The target is a two-component system response regulator from Termititenax, possibly a single domain of it.

Target sequence: MAHKIFIIDDEKSILFLSKAILVTAGYSVSTESDSTRAYQAVLNAKPDLILMDIAMPEVNGIELARNIRANPTLKDTHIFALTGMPELINEHNRIYFEKIIIKPFHMDSLLAELKNFFAGQIVAAYAEKK

Starting nanobody, numbered sequentially along the chain rather than by an antibody scheme: QVKLQESGGGLVQPGESLTLSCAVSVRYLTILDWGWYRQAPGKQREMVASIFRRGITHYLDSVKGRFTVSRDNTKNTVKLQMNSLKPEDTAIYYCNAALQPDVIITFYWGQGTQVTVSS

The two are predicted to dock like this:
């Protein structure tokens, strides 16, 4: 089963390129460029992981992450921040995110991190069943 | 694999003190900051105290003056001294560490320790 990744970024060129690379790597990828539609799109897709830009117009990524975390039907959805402004994630709002990936980043680094993250989820699921 | 383990929780009477401790399972030289967070039933997890690598601390307003956070970089531990405990301090307390080996900052959480202050 392909892991489901949802990419939220208001820059459509970033979404297109990232989707192409992640699909080639074997992920199932959905995208949303409109921050005002992102919450409902995530709820419909129920992804395993969201890659979320923080500094978006209209609805910023902190507010979006808070809303996602408040919904119990999305309790198993993980969130990585992808941002050039990591200082926007502080000690009060870090509770919404597992990781911050600082822009600019090399796609090979993101791919390696995703591989490691999902491998860790499989190990955790096995340990839980014992 | 990085694991955080809290200790020191328990049941106490109002006005008493507890010391929480947290240790990491591996040694790292780049722990950016530690934090203590708490979650009461039906509430969202909230920051209680944080301590940065240069020793700057931040506190939740309701615990300021009663709680003190400290870190020991030699032992890779963080502590929370909780004095003058009140029933509203009852919660599961989690330690948190932020690590940044490169362009990725990862947040690690402990499993939590229960603090109960009788009413």
């Amino acid at each position: 089963m392909a892991h489901k990744i949802f990419i939220i970024d208001d820059e459509k060129s970033i979404l297109f390129l990232s989707k192409a690379i992640l699909v080639t790597a074997g992920y199932s990828v959905s995208t949303e460029s409109d921050s005002t539609r992102a919450y409902q799109a995530v709820l419909n897709a129920k992804p395993d992981l969201i890659l979320m830009d923080i500094a978006m117009p209209e609805v910023n990524g902190i507010e979006l992450a808070r809303n996602i975390r408040a919904n119990p039907t999305l309790k198993d959805t993980h969130i990585f921040a992808l941002t050039g402004m990591p200082e926007l994630i502080n000690e009060h709002n870090r509770i919404y995110f597992e990781k911050i990936i600082i822009k600019p980043f090399h796609m090979d680094s993101l791919l390696a991190e995703l591989k490691n993250f999902f491998a860790g989820q499989i190990v955790a699921a096995y340990a839980e069943k014992k | 694999q990085v694991k955080l383990q809290e200790s020191g929780g328990g049941l106490v009477q109002p006005g008493e003190s507890l010391t929480l401790s947290c240790a990491v399972s591996v040694r790292y030289l780049t722990i950016l900051d530690w934090g203590w967070y708490r979650q009461a039933p039906g509430k969202q997890r909230e920051m209680v105290a944080s301590i940065f690598r240069r020793g700057i601390t931040h506190y939740l307003d309701s615990v300021k003056g009663r709680f003190t956070v400290s870190r020991d970089n030699t032992k890779n531990t963080v502590k929370l001294q909780m004095n003058s405990l009140k029933p509203e301090d009852t919660a599961i307390y989690y330690c948190n560490a932020a690590l940044q080996p490169d362009v990725i900052i990862t947040f690690y959480w402990g499993q939590g320790t229960q603090v109960t202050v009788s009413s």

All structures and binding effects described here are computed predictions, not experimental findings.

## Variant 1: S50R, F52I, H58D, I104R

The starting nanobody was the first template, the best design so far on which changes were made. In its CDR2, Ser50 packed against target Glu91, Phe52 grazed it and His58 hydrogen-bonded to it. In CDR3, Ile104 lay against target Lys99 and Glu113.

Predicted affinity was far lower, and no reliable pose emerged. Asp58 may have repelled Glu91, but the simultaneous changes could not be separated.

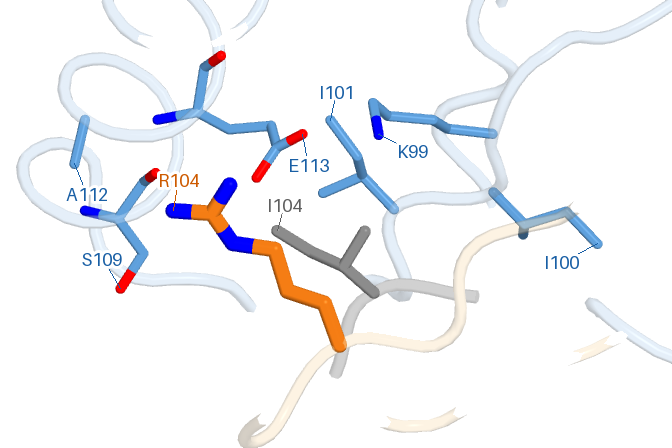
I104R overlaid on the template's pose near target Lys99 and Glu113, with the old side chain gray, the new one orange and target residues blue. Throughout, dashed lines are the polar contacts of just the one model drawn; the text follows the consensus of the predictions, so the two can differ.

## Variant 2: W34L, Q100R

Trp34 in CDR1 had no steady target contact, while Gln100 in CDR3 just brushed target Ile102.

The pair was predicted to be very harmful, leaving the binding geometry uncertain. Such sparse original contacts did not explain so large a loss.

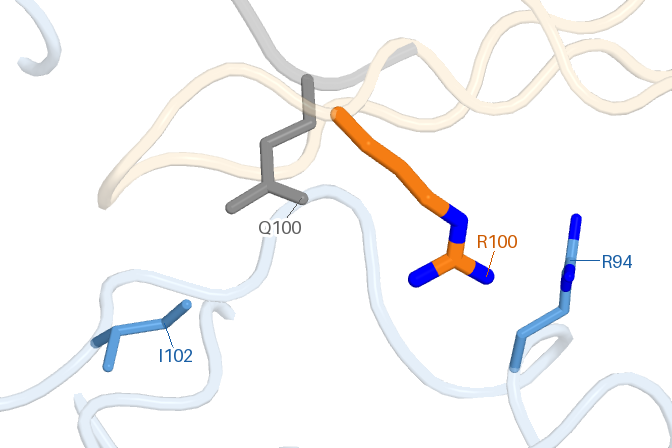
Q100R with target Arg94 and Ile102.

## Variant 3: A98E, T106H

Both changes fell in CDR3. Ala98 lightly touched target Arg94, and Thr106 both packed against and hydrogen-bonded to target Lys99.

Predicted affinity fell sharply, and the nanobody could not be placed with confidence. Glutamate near arginine looks attractive, but either larger side chain may have been hard to accommodate.

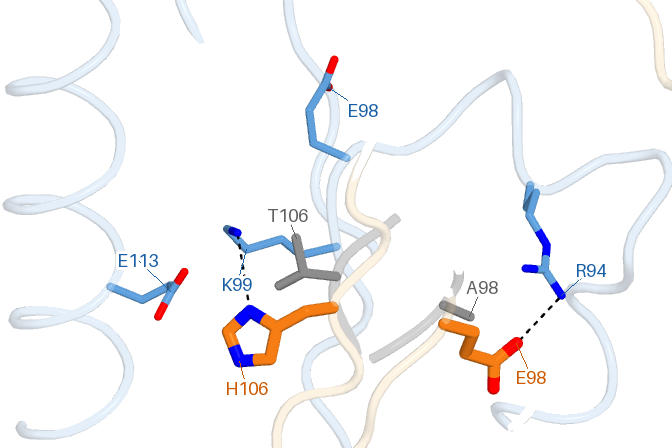
T106H and A98E with target Arg94, Glu98, Lys99 and Glu113.

## Variant 4: F52W, T106P

Phe52 sat at the fringe of target Glu91. Thr106, the partner of target Lys99, lay between binder residues that made backbone hydrogen bonds to the target.

These changes were predicted to be strongly harmful, and no dependable complex resulted. Proline restricts the backbone and lacks threonine's hydroxyl, so it may have disturbed this stretch, although the bulkier Trp52 could also have contributed.

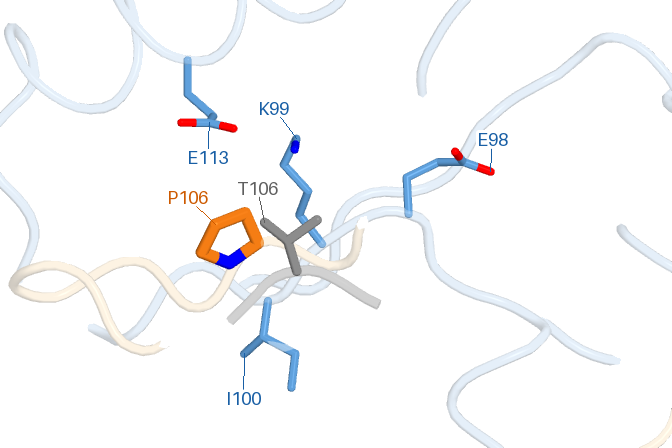
T106P with target Glu98, Lys99, Ile100 and Glu113.

## Variant 5: D33W, I105W

Asp33 in CDR1 formed a salt bridge with target Arg94. Ile105 in CDR3 paired its backbone with target Ile100 and packed against target Ile100 and Ile102.

The variant had much lower predicted affinity and no trustworthy pose. Trp33 could not supply the negative charge, and Trp105 may have been too large for its hydrophobic site.

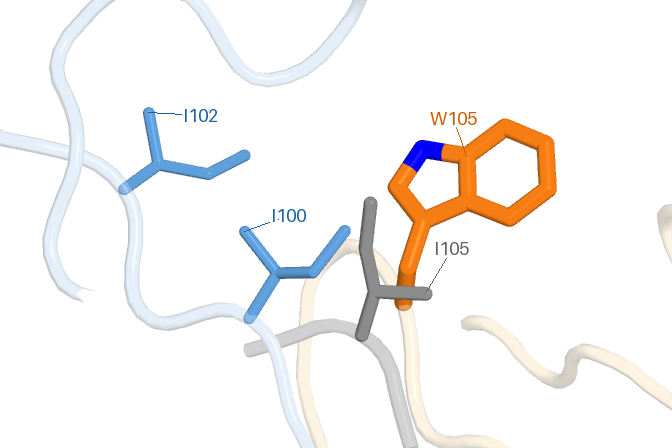
I105W overlaid on the template's pose beside target Ile100 and Ile102.

## Variant 6: I31V

Ile31 in CDR1 made no lasting contact with the target.

Shortening it was predicted to be harmless, with affinity about unchanged. Val31 also stayed clear of the target. Elsewhere, binder Tyr37 stopped packing on target Glu91 and binder Gln44 lost its hydrogen bond to target Tyr96, apparently at little cost. The starting design remained the template.

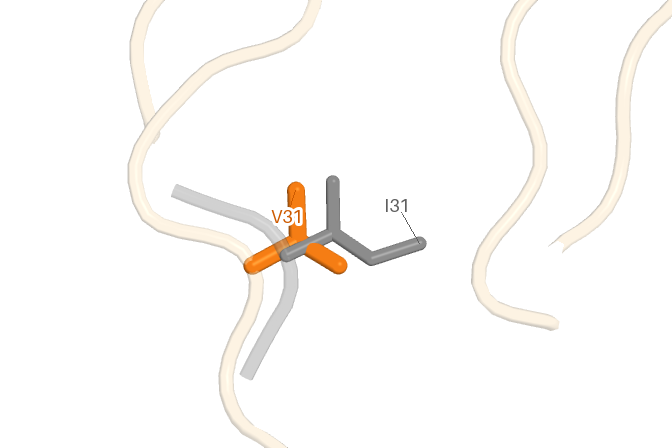
I31V, with no target residue near enough to draw.

## Variant 7: F52I, V103A, I104P, F107G

Phe52 grazed target Glu91, Val103 paired its backbone with target Ile102, and Ile104 rested on target Lys99 and Glu113. Phe107 nestled among target Ile89, Arg94, Phe97 and Ile100, with a backbone hydrogen bond to target Glu98.

Together the changes were predicted to be very harmful, and the pose was unresolved. Glycine removed a well-packed ring, while proline may have distorted the backbone pairing. Both were plausible causes.

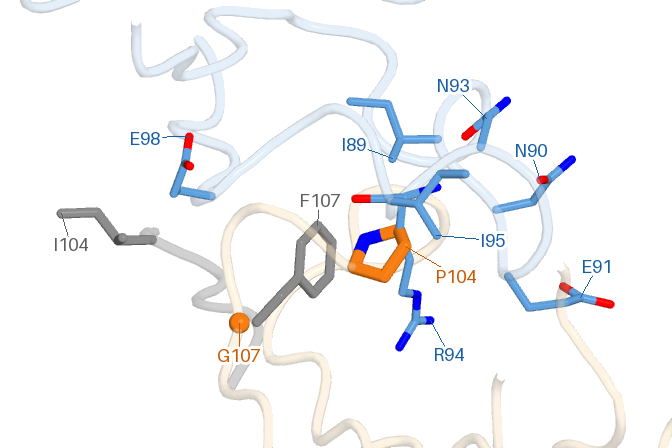
F107G and I104P overlaid on the template's pose, with target residues including Ile89, Arg94 and Glu98.

## Variant 8: T57I, D102G

Neither Thr57 in CDR2 nor Asp102 in CDR3 touched the target consistently.

Predicted affinity was higher, and this variant became the template. The new residues made no steady contacts either, but binder Phe52 now packed on target Glu91, while binder Ile104 stopped packing on target Lys99. Glycine may have eased the CDR3 turn, though neither change was tested alone.

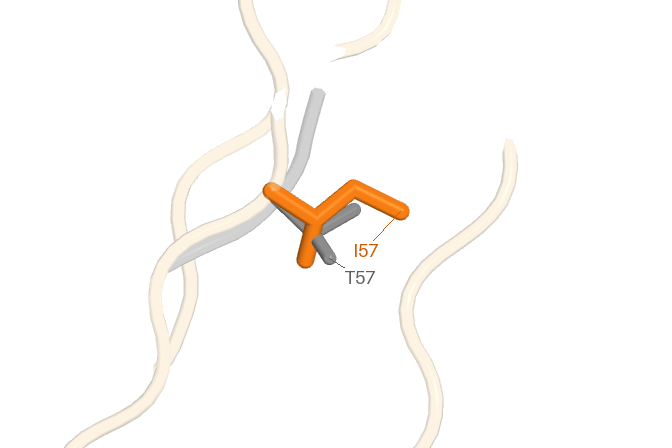
T57I, with no target residue within drawing range.

## Variant 9: W34L, R54G, I56T, L99V

Trp34 in CDR1, Arg54 and Ile56 in CDR2, and Leu99 in CDR3 all lacked steady target contacts.

The set was predicted to be helpful and was carried into the template. The replacements likewise made no steady contact, but framework Arg45 gained packing against target Ile95, suggesting an indirect adjustment of the fit. Since W34L was tolerated here, Q100R became the likelier cause of the loss in variant 2, although the backgrounds differed.

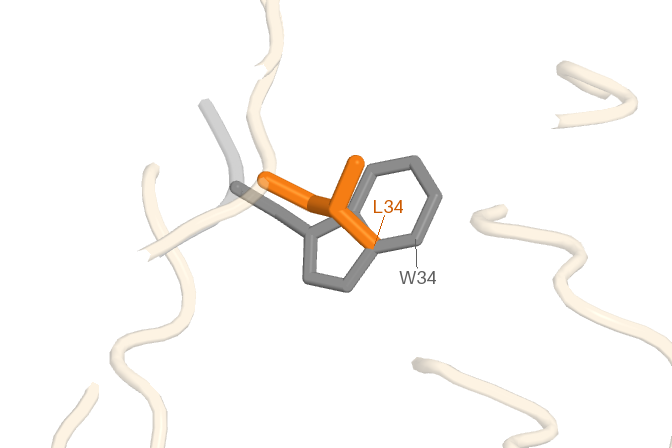
W34L, with no target residue close enough to show.

## Variant 10: P101D

Pro101 in CDR3 had no persistent partner on the target.

Aspartate gave higher predicted affinity, and the template was updated to include it. Asp101 had no steady partner either, so contacts did not explain the gain. Aspartate often suits turns, and it may have favored a useful loop shape next to Gly102.

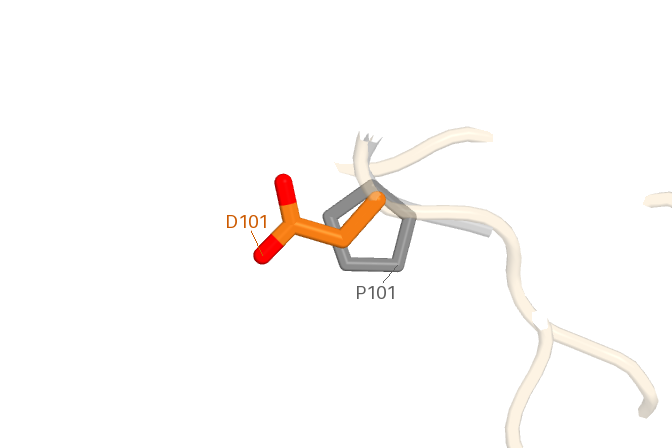
P101D, with no target residue near enough to appear.

## Variant 11: N96D, I104Y

In CDR3, Asn96 hydrogen-bonded to target Arg94, and Ile104 packed against target Glu113.

The combination was predicted to be harmful and was not kept. Asp96 nevertheless packed against Arg94 and formed a salt bridge with it. Tyr104 packed on target Ile101, Ser109 and Glu113, hydrogen-bonding to Ser109 and the Leu110 backbone.

Binder Tyr37 and Val103 also gained interactions, but binder Gln44, Met47 and Thr106 lost their packing on target Tyr96, His92 and Lys99, respectively. The local gains may have come at the expense of the wider fit.

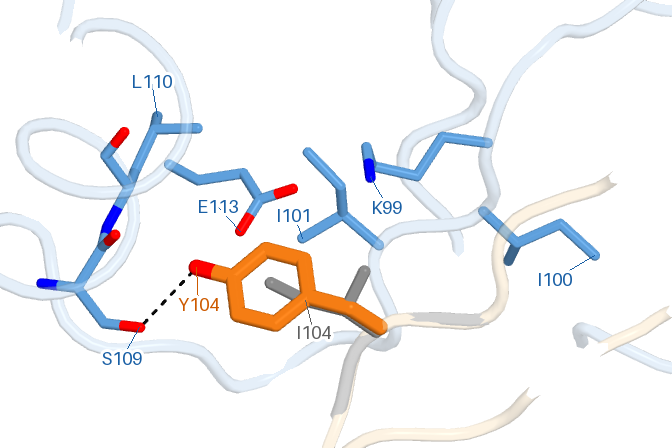
I104Y with target residues including Ile101, Ser109, Leu110 and Glu113.

## Variant 12: N96D, Q100H

Asn96 was hydrogen-bonded to target Arg94, and Gln100 made glancing contact with target Ile102.

Predicted affinity dropped far below the template's. Asp96 again formed the salt bridge, while His100 had no steady contact. Binder Phe107 gained packing on target Glu98, and binder Tyr37 lost it on target Glu91. Because binder Asp33 already paired with Arg94, another acid may have been unfavorable there, but N96D was never tested alone.

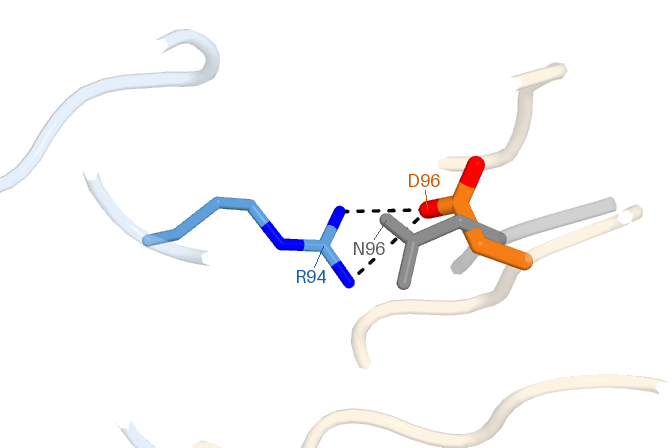
N96D beside target Arg94.

## Variant 13: D33Q, I105Y

Asp33 supplied the charged partner for target Arg94. Ile105 lay against target Ile100 and Ile102, its backbone bonded to the former.

This pair was predicted to be severely harmful, with no convincing pose. As in variant 5, a lost charge accompanied a large aromatic at position 105, so either or both could have been responsible.

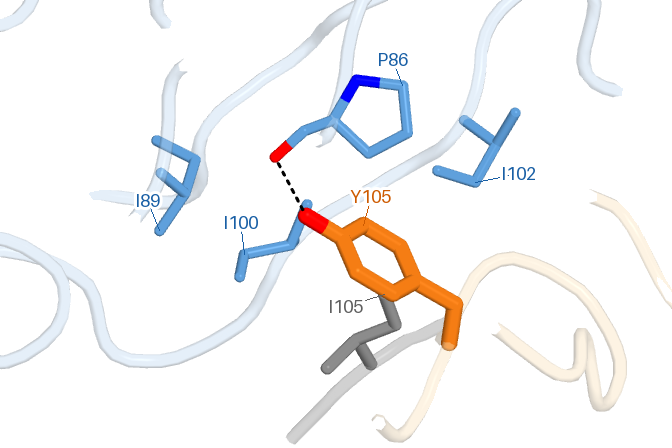
I105Y with target Pro86, Ile89, Ile100 and Ile102.

## Variant 14: H58Y

His58 in CDR2 hydrogen-bonded to target Glu91.

This single change made predicted affinity much lower. Tyr58 lost that bond and only brushed target His92. Binder Tyr37 gained a hydrogen bond to target Arg94 but stopped packing on Glu91, and binder Met47 lost its packing on His92. Histidine's compact ring probably placed a donor where tyrosine's more distant hydroxyl could not.

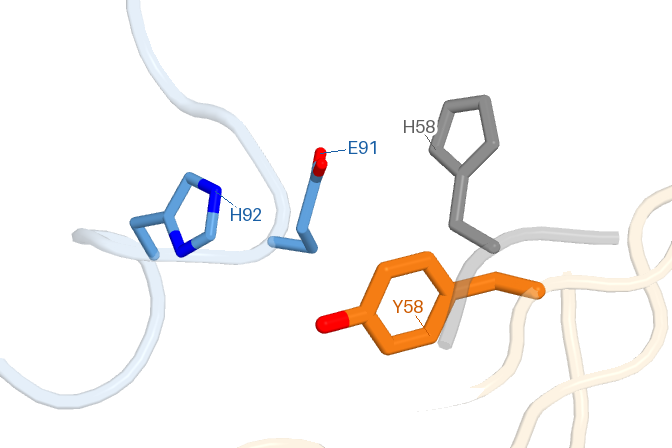
H58Y with target Glu91 and His92.

## Variant 15: S50N, F52H, Q100N, I104L

In the template, Ser50 only grazed target Glu91, while Phe52 packed against it. Gln100 brushed target Ile102, and Ile104 rested on target Glu113.

Though fairly conservative, the changes were predicted to be very harmful. Asn50 packed on Glu91 as His52 drew back, Asn100 still brushed Ile102, and Leu104 reached target Ile101 as well as Glu113. Binder Tyr37 and His58 gained interactions, but binder Gln44 lost its hold on target Tyr96, as did Met47 on target His92. These framework losses may have outweighed the gains.

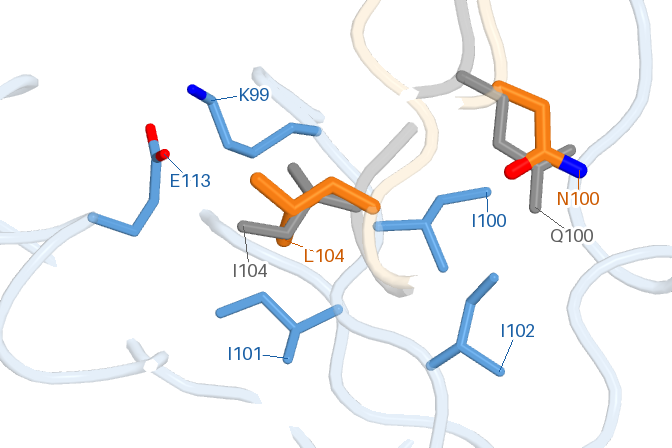
I104L and Q100N with target Lys99, Ile100, Ile101, Ile102 and Glu113.

## Variant 16: S50Y, I104E

Ser50 lay just within reach of target Glu91, and Ile104 packed on target Glu113.

A steep fall in predicted affinity followed, and no pose was credible. Tyr50 may have crowded the Glu91 site, while Glu104 may have been repelled by Glu113.

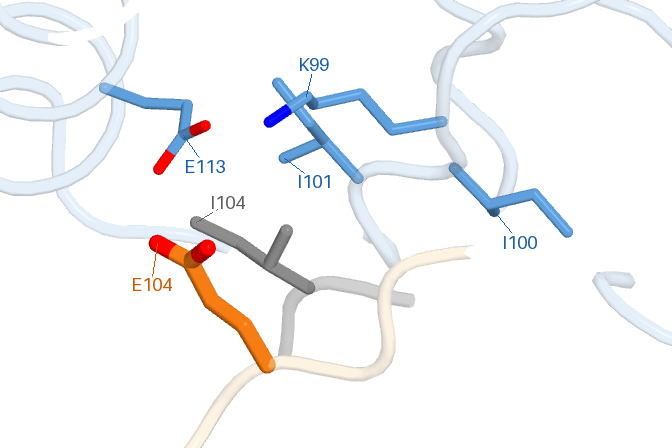
I104E overlaid on the template's pose near target Lys99, Ile100, Ile101 and Glu113.

## Variant 17: H58F, F107L

His58 provided a hydrogen bond to target Glu91. Phe107 filled the site among target Ile89, Arg94, Phe97 and Ile100, with its backbone bonded to target Glu98.

The changes were predicted to be highly harmful. Phe58, unable to donate a side-chain hydrogen bond, packed on target His92. Leu107 kept the backbone bond but packed only on Arg94, suggesting that it was too small for the site. Binder Tyr37 and Gln44 also lost packing.

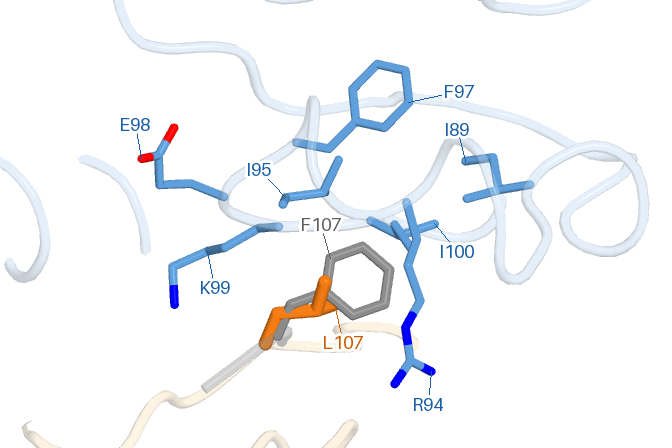
F107L with target residues including Ile89, Arg94, Phe97 and Ile100.

## The resulting design and the target's preferences

Variant 10 was the best overall, with a confidently modelled interface and far higher predicted affinity than the start. It carried W34L, R54G, I56T, T57I, L99V, P101D and D102G.

Final sequence: QVKLQESGGGLVQPGESLTLSCAVSVRYLTILDLGWYRQAPGKQREMVASIFRGGTIHYLDSVKGRFTVSRDNTKNTVKLQMNSLKPEDTAIYYCNAAVQDGVIITFYWGQGTQVTVSS

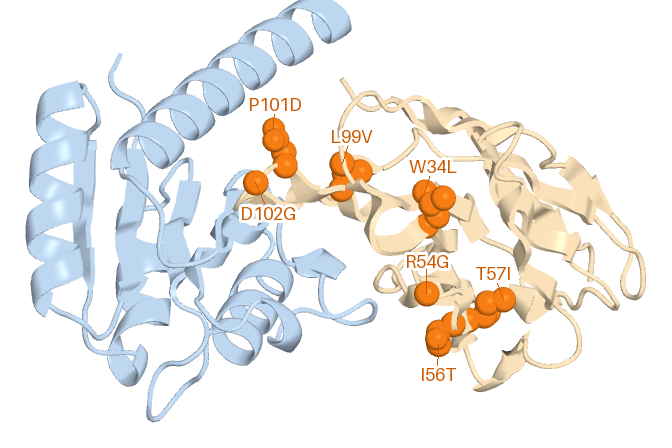
The final complex, with the target pale blue, the binder pale orange and side chains that differ from the start as orange spheres.

The predictions favor a CDR3 whose backbone pairs with the target through Val103, Ile105 and Phe107, facing target Ile102, Ile100 and Glu98, respectively. They favor aliphatic side chains at binder positions 104 and 105, threonine at 106 against target Lys99, and an aromatic ring at 107 among target Ile89, Arg94, Phe97 and Ile100.

Target Arg94 was best served by an acidic Asp33 and a neutral Asn96. Target Glu91 was best served by a hydrogen bond from His58 and packing from Phe52, with a small residue at binder position 50. Framework Tyr37, Gln44, Arg45, Met47 and Trp109 covered target Glu91, His92, Arg94, Ile95 and Tyr96. Among the contacting residues, only His58 was changed in isolation, so the other preferences are less certain.

The predictions argue against losing that histidine, putting proline in the paired CDR3 stretch, placing large aromatics at 105, shrinking Phe107, or adding local contacts at the cost of framework packing. Every retained change lay at a position without steady target contact, so the predictions favor preserving the contacting side chains and tuning the loops around them.